# Shaping a nanobody against YdaS

The target is the putative transcriptional regulator YdaS from Escherichia coli.

Target sequence: MKKENYSFKQACAVVGGQSAMARLLGVSPPSVNQWIKGVRQLPAERCPAIERATRGEVLCEELRPDIDWSYLRRSACCSQNMSVKQLNDSNKSSFDHT

Starting nanobody, numbered sequentially along the chain: QWQLVESGGGLVQAGGSLRLSCTASGFAFRKYKMGWYRQTAGNEREWVAFIFRSGVLDYADSVKGRFTISRDNAKNTVYLQMNSLKPEDTAVYYCAAANYSGRGYYYELYEYWGQGTPVTVSS

In silico complex, binder last:
């Protein structure tokens, strides 16, 4: 059962629309649309860049609530900035969260 | 104690309009993104609209062009203007407030929900 990723849709609005998000992430507009519609899960590796682009209005915790972002943030805080590419690419369901 | 109180729901004919209000107390309203959700019996709550503290906003495709969200930080109130109402808009409408607050590297969700206001759109 497909479920829209409302948090990512919100992030798109913050940056100026789906096309703007596609340009920011270096992906095609259909890819952005598929992530919004839940046809494909938003890759975890892209969440930090999205959070930065929204200036913190939409957080990784909202974009992929299934991932333990608290642990990842603790690691980055304690040692150094980690690139988004170092994050686990494993991803599963969209969230249905309050 | 925090509180979100919705008002403005009711019965309206298709094509009509309603304005929902949600007044907040007990938390720093201006720091929260505000949203409207709706729910029909037997279904999951559906997102309708949001408005960030920055004023950035968006709508679900099903209501875009008909609904307008706004906020008044001086009155601690978020509004939903619903125009050109359709029977499919019949639902209980919920106001929600959300903010993430971090201390160091932890983020914690603060999320508040109203009790809901029923809207019925007759054909």
């Amino acid at each position: 059962m497909k479920k829209e990723n409302y948090s990512f849709k919100q992030a798109c609005a913050v940056v100026g629309g789906q096309s703007a998000m596609a340009r920011l992430l270096g992906v095609s507009p259909p890819s952005v649309n598929q992530w919004i519609k839940g046809v494909r899960q938003l890759p975890a590796e892209r969440c930090p860049a999205i959070e930065r682009a929204t200036r913190g209005e939409v957080l990784c915790e909202e974009l992929r609530p299934d991932i333990d972002w608290s642990y990842l943030r603790r690691s980055a805080c304690c040692s150094q900035n980690m690139s988004v590419k170092q994050l686990n690419d494993s991803n599963k369901s969209s969230f249905d969260h309050t | 104690q925090w509180q979100l109180v919705e008002s403005g729901g009711g019965l309206v004919q298709a094509g009509g309009s309603l304005r929902l209000s949600c007044t907040a107390s007990g938390f720093a309203f201006r720091k929260y993104k505000m949203g409207w959700y709706r729910q029909t019996a037997g279904n999951e709550r559906e997102w309708v609209a949001f408005i960030f503290r920055s004023g950035v906003l968006d709508y679900a495709d099903s209501v875009k062009g008909r609904f307008t969200i706004s906020r008044d930080n001086a009155k601690n109130t978020v509004y939903l203007q619903m125009n050109s109402l359709k029977p499919e808009d019949t639902a209980v409408y919920y106001c929600a407030a959300a903010n993430y607050s971090g201390r160091g590297y932890y983020y914690e969700l603060y999320e508040y929900w109203g009790q809901g206001t029923p809207v019925t759109v007759s054909s």

All structures and binding effects here are computed predictions, not measurements.

## The CDR2 loop

Round 1 puts serine in place of the nanobody's Phe50 and glutamine in place of Asp58. Neither original residue has assignable contacts, because the starting design has no reliable placement on YdaS. Predicted affinity stays equally poor. The variant also lacks a clear position, so the start remains the working design.

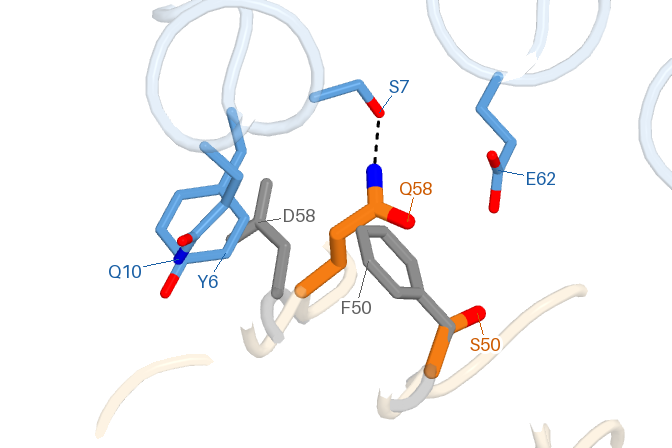
Serine in place of Phe50 and glutamine in place of Asp58, with old side chains gray, new ones orange and target Tyr6, Ser7, Gln10 and Glu62 blue. The close-ups each come from a single predicted structure, whose polar contacts are dashed; the text follows the consensus of the predictions, so the two can differ.

Round 2 tries asparagine in place of Phe52, valine in place of Leu57 and glutamine in place of Asp58, all without established partners. Expected affinity is just as poor. There is still no dependable interface to interpret, and the mutations are dropped.

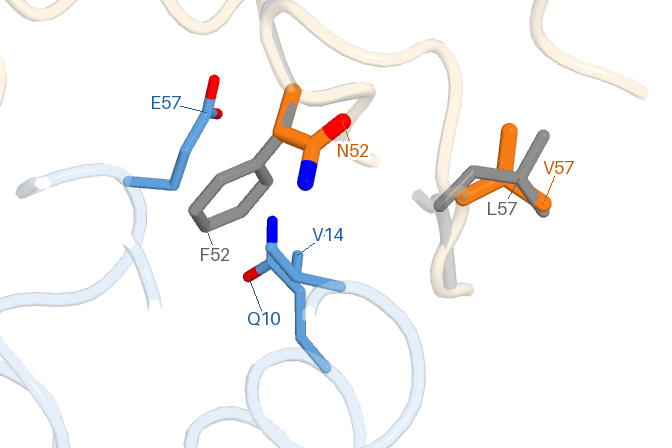
Asparagine in place of Phe52 and valine in place of Leu57, with target Gln10, Val14 and Glu57.

## Across the binding loops

Round 3 puts alanine in place of Asp58 and, in CDR3, glycine in place of Tyr105, again with no prior contacts to go on. The pair is expected to enhance affinity and gives the new working design. The nanobody now settles, with Ala58 against target Gln10 and Gly105 grazing target Arg73 and Arg74. Smaller residues may ease its approach, though neither can be credited alone.

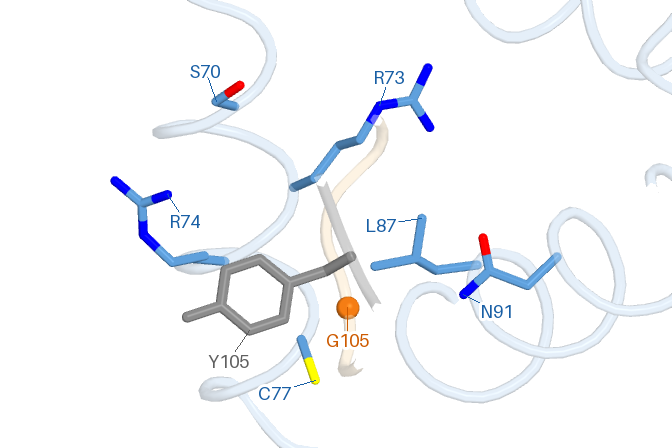
Glycine in place of Tyr105, with target Ser70, Arg73, Arg74 and Cys77.

Round 4 brings tyrosine in place of Lys33, asparagine in place of Ser54 and glutamine in place of Tyr107. Lys33, in CDR1, forms a salt bridge with target Glu62 and a hydrogen bond to the backbone of target Glu57. Ser54 brushes that same Glu57, while Tyr107 rests on target Leu59.

The combination is expected to reduce affinity sharply and is discarded. No reliable placement survives, plausibly because a charge pair and a hydrophobic contact are removed together.

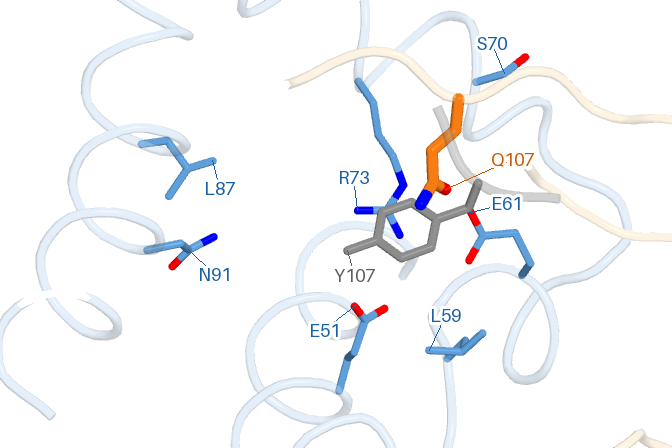
Glutamine in place of Tyr107, with target Leu59, Glu61, Ser70 and Arg73.

Round 5 introduces threonine in place of Ala28, leucine in place of Phe52 and tyrosine in place of Gly105. Ala28, in CDR1, has no lasting partner. Phe52 lies against target Gln10, Val14, Glu57 and Val58, and Gly105 skims target Arg73 and Arg74.

A large gain in affinity is expected, and all three carry forward. Thr28 stays free, Leu52 meets target Gln10 and Glu57, and Tyr105 covers target Arg73, Arg74 and Cys77. As the nanobody shifts, target Gln10 trades contacts with binder Trp47 and Ala58 for a hydrogen bond from Lys33. Binder Phe50 reaches target Ala13, and the backbone of binder Arg53 bonds to target Glu57. An aromatic ring suits arginine's flat end, and the smaller leucine may allow better seating, but their contributions cannot be separated.

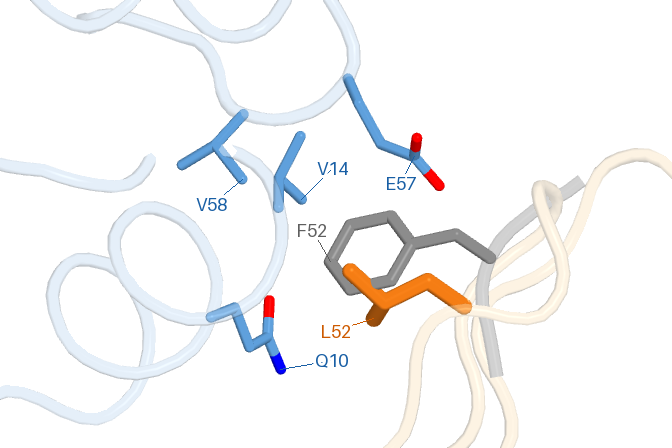
Leucine in place of Phe52, with target Gln10, Val14, Glu57 and Val58.

Round 6 tests histidine in place of Lys33 and tryptophan in place of Val56. The lysine links target Gln10, Glu57 and Glu62, while the CDR2 valine sits on Ala13 and Val14 of a target helix. These mutations are expected to reduce affinity greatly and are not kept. The binding position becomes uncertain. Histidine, shorter and mostly neutral, probably cannot maintain lysine's network, and tryptophan may crowd the helix.

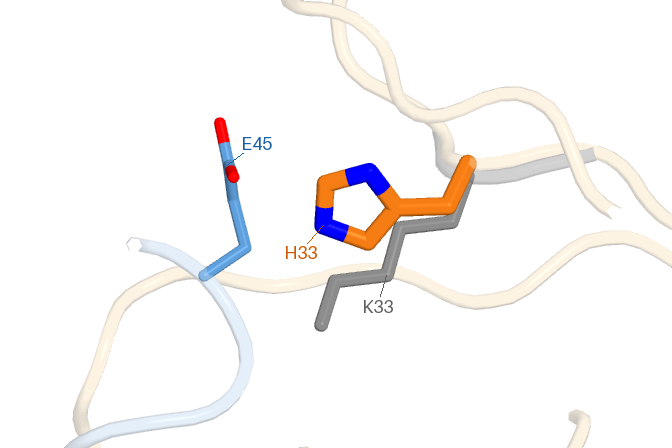
Histidine in place of Lys33, with the old binder overlaid on the new pose and target Glu45 drawn.

Round 7 combines arginine in place of Leu52, tryptophan in place of Val56 and leucine in place of Tyr105. On the target, the outgoing leucine touches Gln10 and Glu57, the valine Ala13 and Val14, and the tyrosine Arg73, Arg74 and Cys77. Predicted affinity falls steeply, so the working design stands. The nanobody has no settled position, perhaps because several fitted patches are disturbed at once.

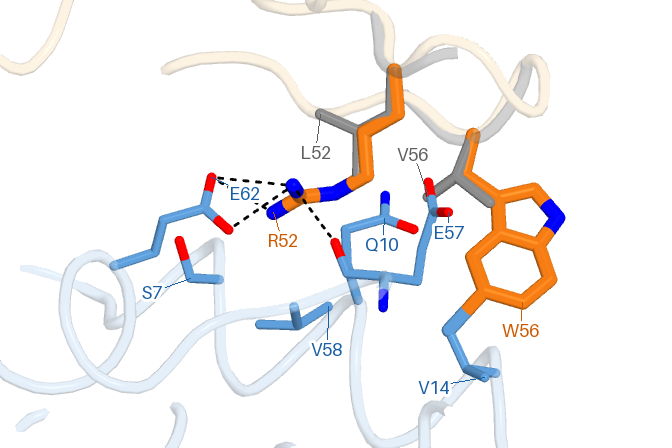
Arginine in place of Leu52 and tryptophan in place of Val56, with target Gln10, Val14 and Glu57.

## Around the target's glutamates

Round 8 puts tryptophan in place of Tyr100, a CDR3 residue lying against target Glu61 and Glu62. This is expected to enhance affinity slightly, and it joins the working design. Trp100 keeps the same partners, although binder Lys33 loses its bond to the target's Glu57 backbone. The broader ring may cover the glutamates' carbon chains a little better.

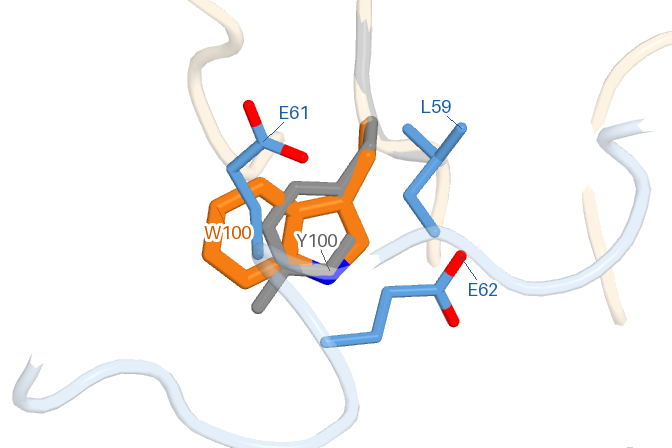
Tryptophan in place of Tyr100, with target Leu59, Glu61 and Glu62.

Round 9 uses histidine in place of Leu52 and asparagine in place of Ser54. Leu52 touches target Gln10 and Glu57, and Ser54 now hydrogen-bonds to that glutamate through both backbone and side chain. The pair is expected to reduce affinity severely and is set aside. No dependable arrangement remains. A polar ring may fit poorly where leucine sat, or asparagine may be too long to reproduce serine's bonds.

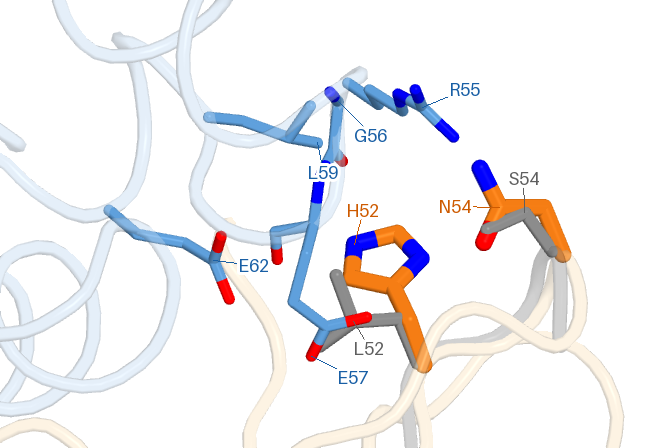
Histidine in place of Leu52 and asparagine in place of Ser54, with target Arg55, Gly56 and Glu57.

## The edges of the interface

Round 10 puts aspartate in place of Ala58 and, in CDR3, arginine in place of Gly102. Neither currently holds a steady contact. A slight gain in affinity is predicted, and both are kept.

Asp58 forms a salt bridge with target Lys9, while Arg102 brushes the target's C-terminal region, including Asp89. The nanobody shifts, restoring Lys33's bond to the target backbone and pairing framework Glu44 and Asp61 with target Lys3 and Lys37, respectively. Better charge matching may explain the gain. Asp58 is also in the starting design, so any benefit apparently depends on its surroundings.

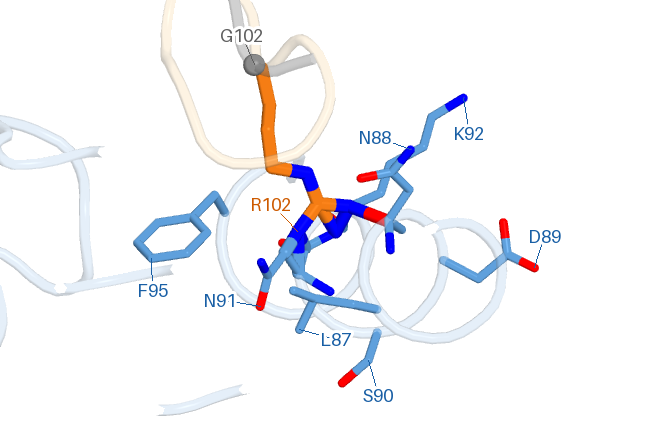
Arginine in place of Gly102, with target Asp89, Asn91, Lys92 and Phe95.

Round 11 tries histidine in place of Arg30, glutamate in place of Asp58 and serine in place of Gly104. Arg30 in CDR1 has no regular partner, Asp58 pairs with target Lys9, and Gly104 in CDR3 grazes target Asn91. The set is expected to reduce affinity and is dropped.

His30 remains free, and Ser104 only skims the target's tail. Glu58 touches target Lys9 without a salt bridge. Binder Asp61 takes over that bridge but nears the like-charged target Glu4, and binder Phe50 leaves target Tyr6 and Ala13. The longer acid may be nudging the interface out of register.

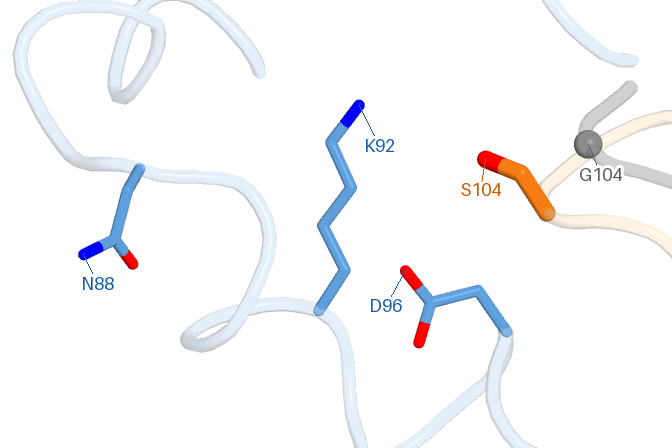
Serine in place of Gly104, with target Asn88, Lys92 and Asp96.

Round 12 puts threonine in place of Val56, which rests on target Ala13 and Val14. Expected affinity is about the same, and valine stays. Threonine keeps those contacts, probably because it shares valine's branched shape. A shift brings binder Trp2 and Tyr32 to the target's tail but separates binder Phe50 from target Tyr6.

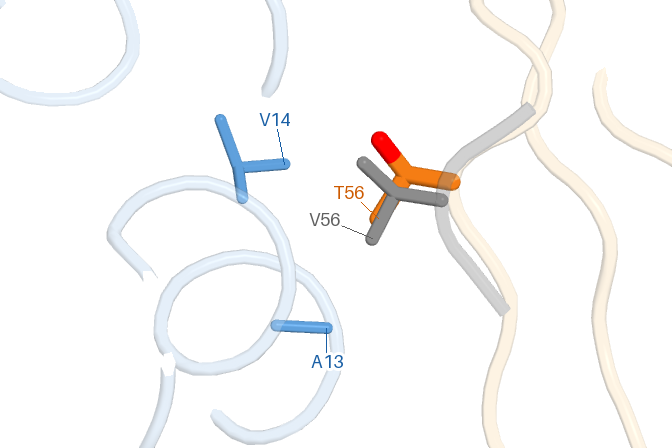
Threonine in place of Val56, with target Ala13 and Val14.

## Along CDR3

Round 13 tests valine in place of Ser101, which has no persistent contact. Predicted affinity hardly changes, so serine is retained. Valine finds no partner either, which likely explains the indifference, although a shift again parts binder Phe50 from target Tyr6.

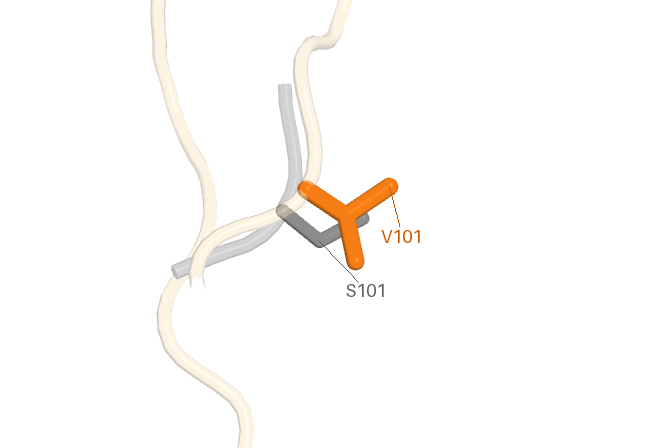
Valine in place of Ser101, with no target residue close enough to draw.

Round 14 puts lysine in place of Leu109, also without a steady partner. The mutation is expected to enhance affinity slightly and is adopted. Lys109 makes no lasting contact, while binder Glu44 loses target Lys3 and binder Trp100 loses target Glu61. The contacts do not explain this gain.

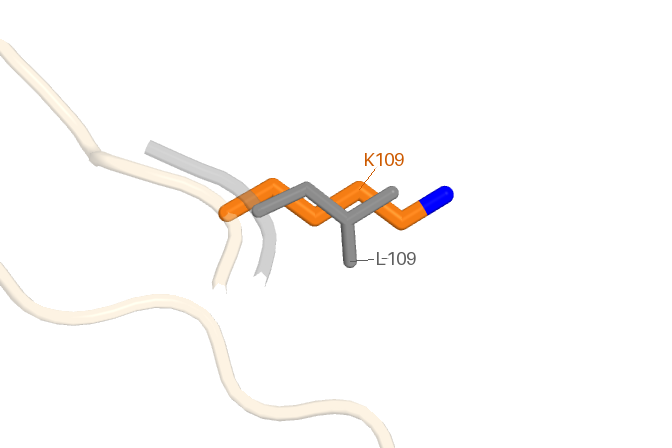
Lysine in place of Leu109, with no target residue near enough to show.

## The whole interface

The best design overall is: QWQLVESGGGLVQAGGSLRLSCTASGFTFRKYKMGWYRQTAGNEREWVAFILRSGVLDYADSVKGRFTISRDNAKNTVYLQMNSLKPEDTAVYYCAAANWSRRGYYYEKYEYWGQGTPVTVSS

It differs from the start by Thr28, Leu52, Trp100, Arg102 and Lys109, with a confidently modelled interface and far better predicted affinity.

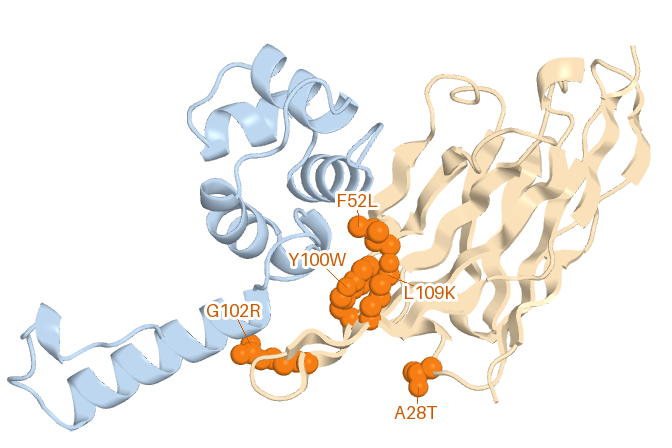
The final complex, with YdaS pale blue, the nanobody pale orange and side chains that differ from the start as orange spheres.

The predictions favor a binder with lysine at 33 to link target Gln10, Glu57 and Glu62, with leucine at 52 and a small hydrogen-bonding serine at 54 beside target Glu57. Along the target's helix from Tyr6 to Val14, they favor aromatic residues at binder positions 47 and 50, compact valine or threonine at 56, and aspartate at 58 facing target Lys9. Binder Asp61 adds a charge pair with target Lys37.

In CDR3 they favor aromatics: Trp100 and Tyr107 around target Leu59 and its neighbouring glutamates, and Tyr105 and Tyr106 along the target's helix from Ser70 to Cys77.

They argue against losing the charge at 33, putting histidine or arginine at 52, enlarging 54 or 56, lengthening the acid at 58, or removing the rings at 105 and 107 from this interface. Each warning comes from combined mutations, so the blame on any single position remains an inference.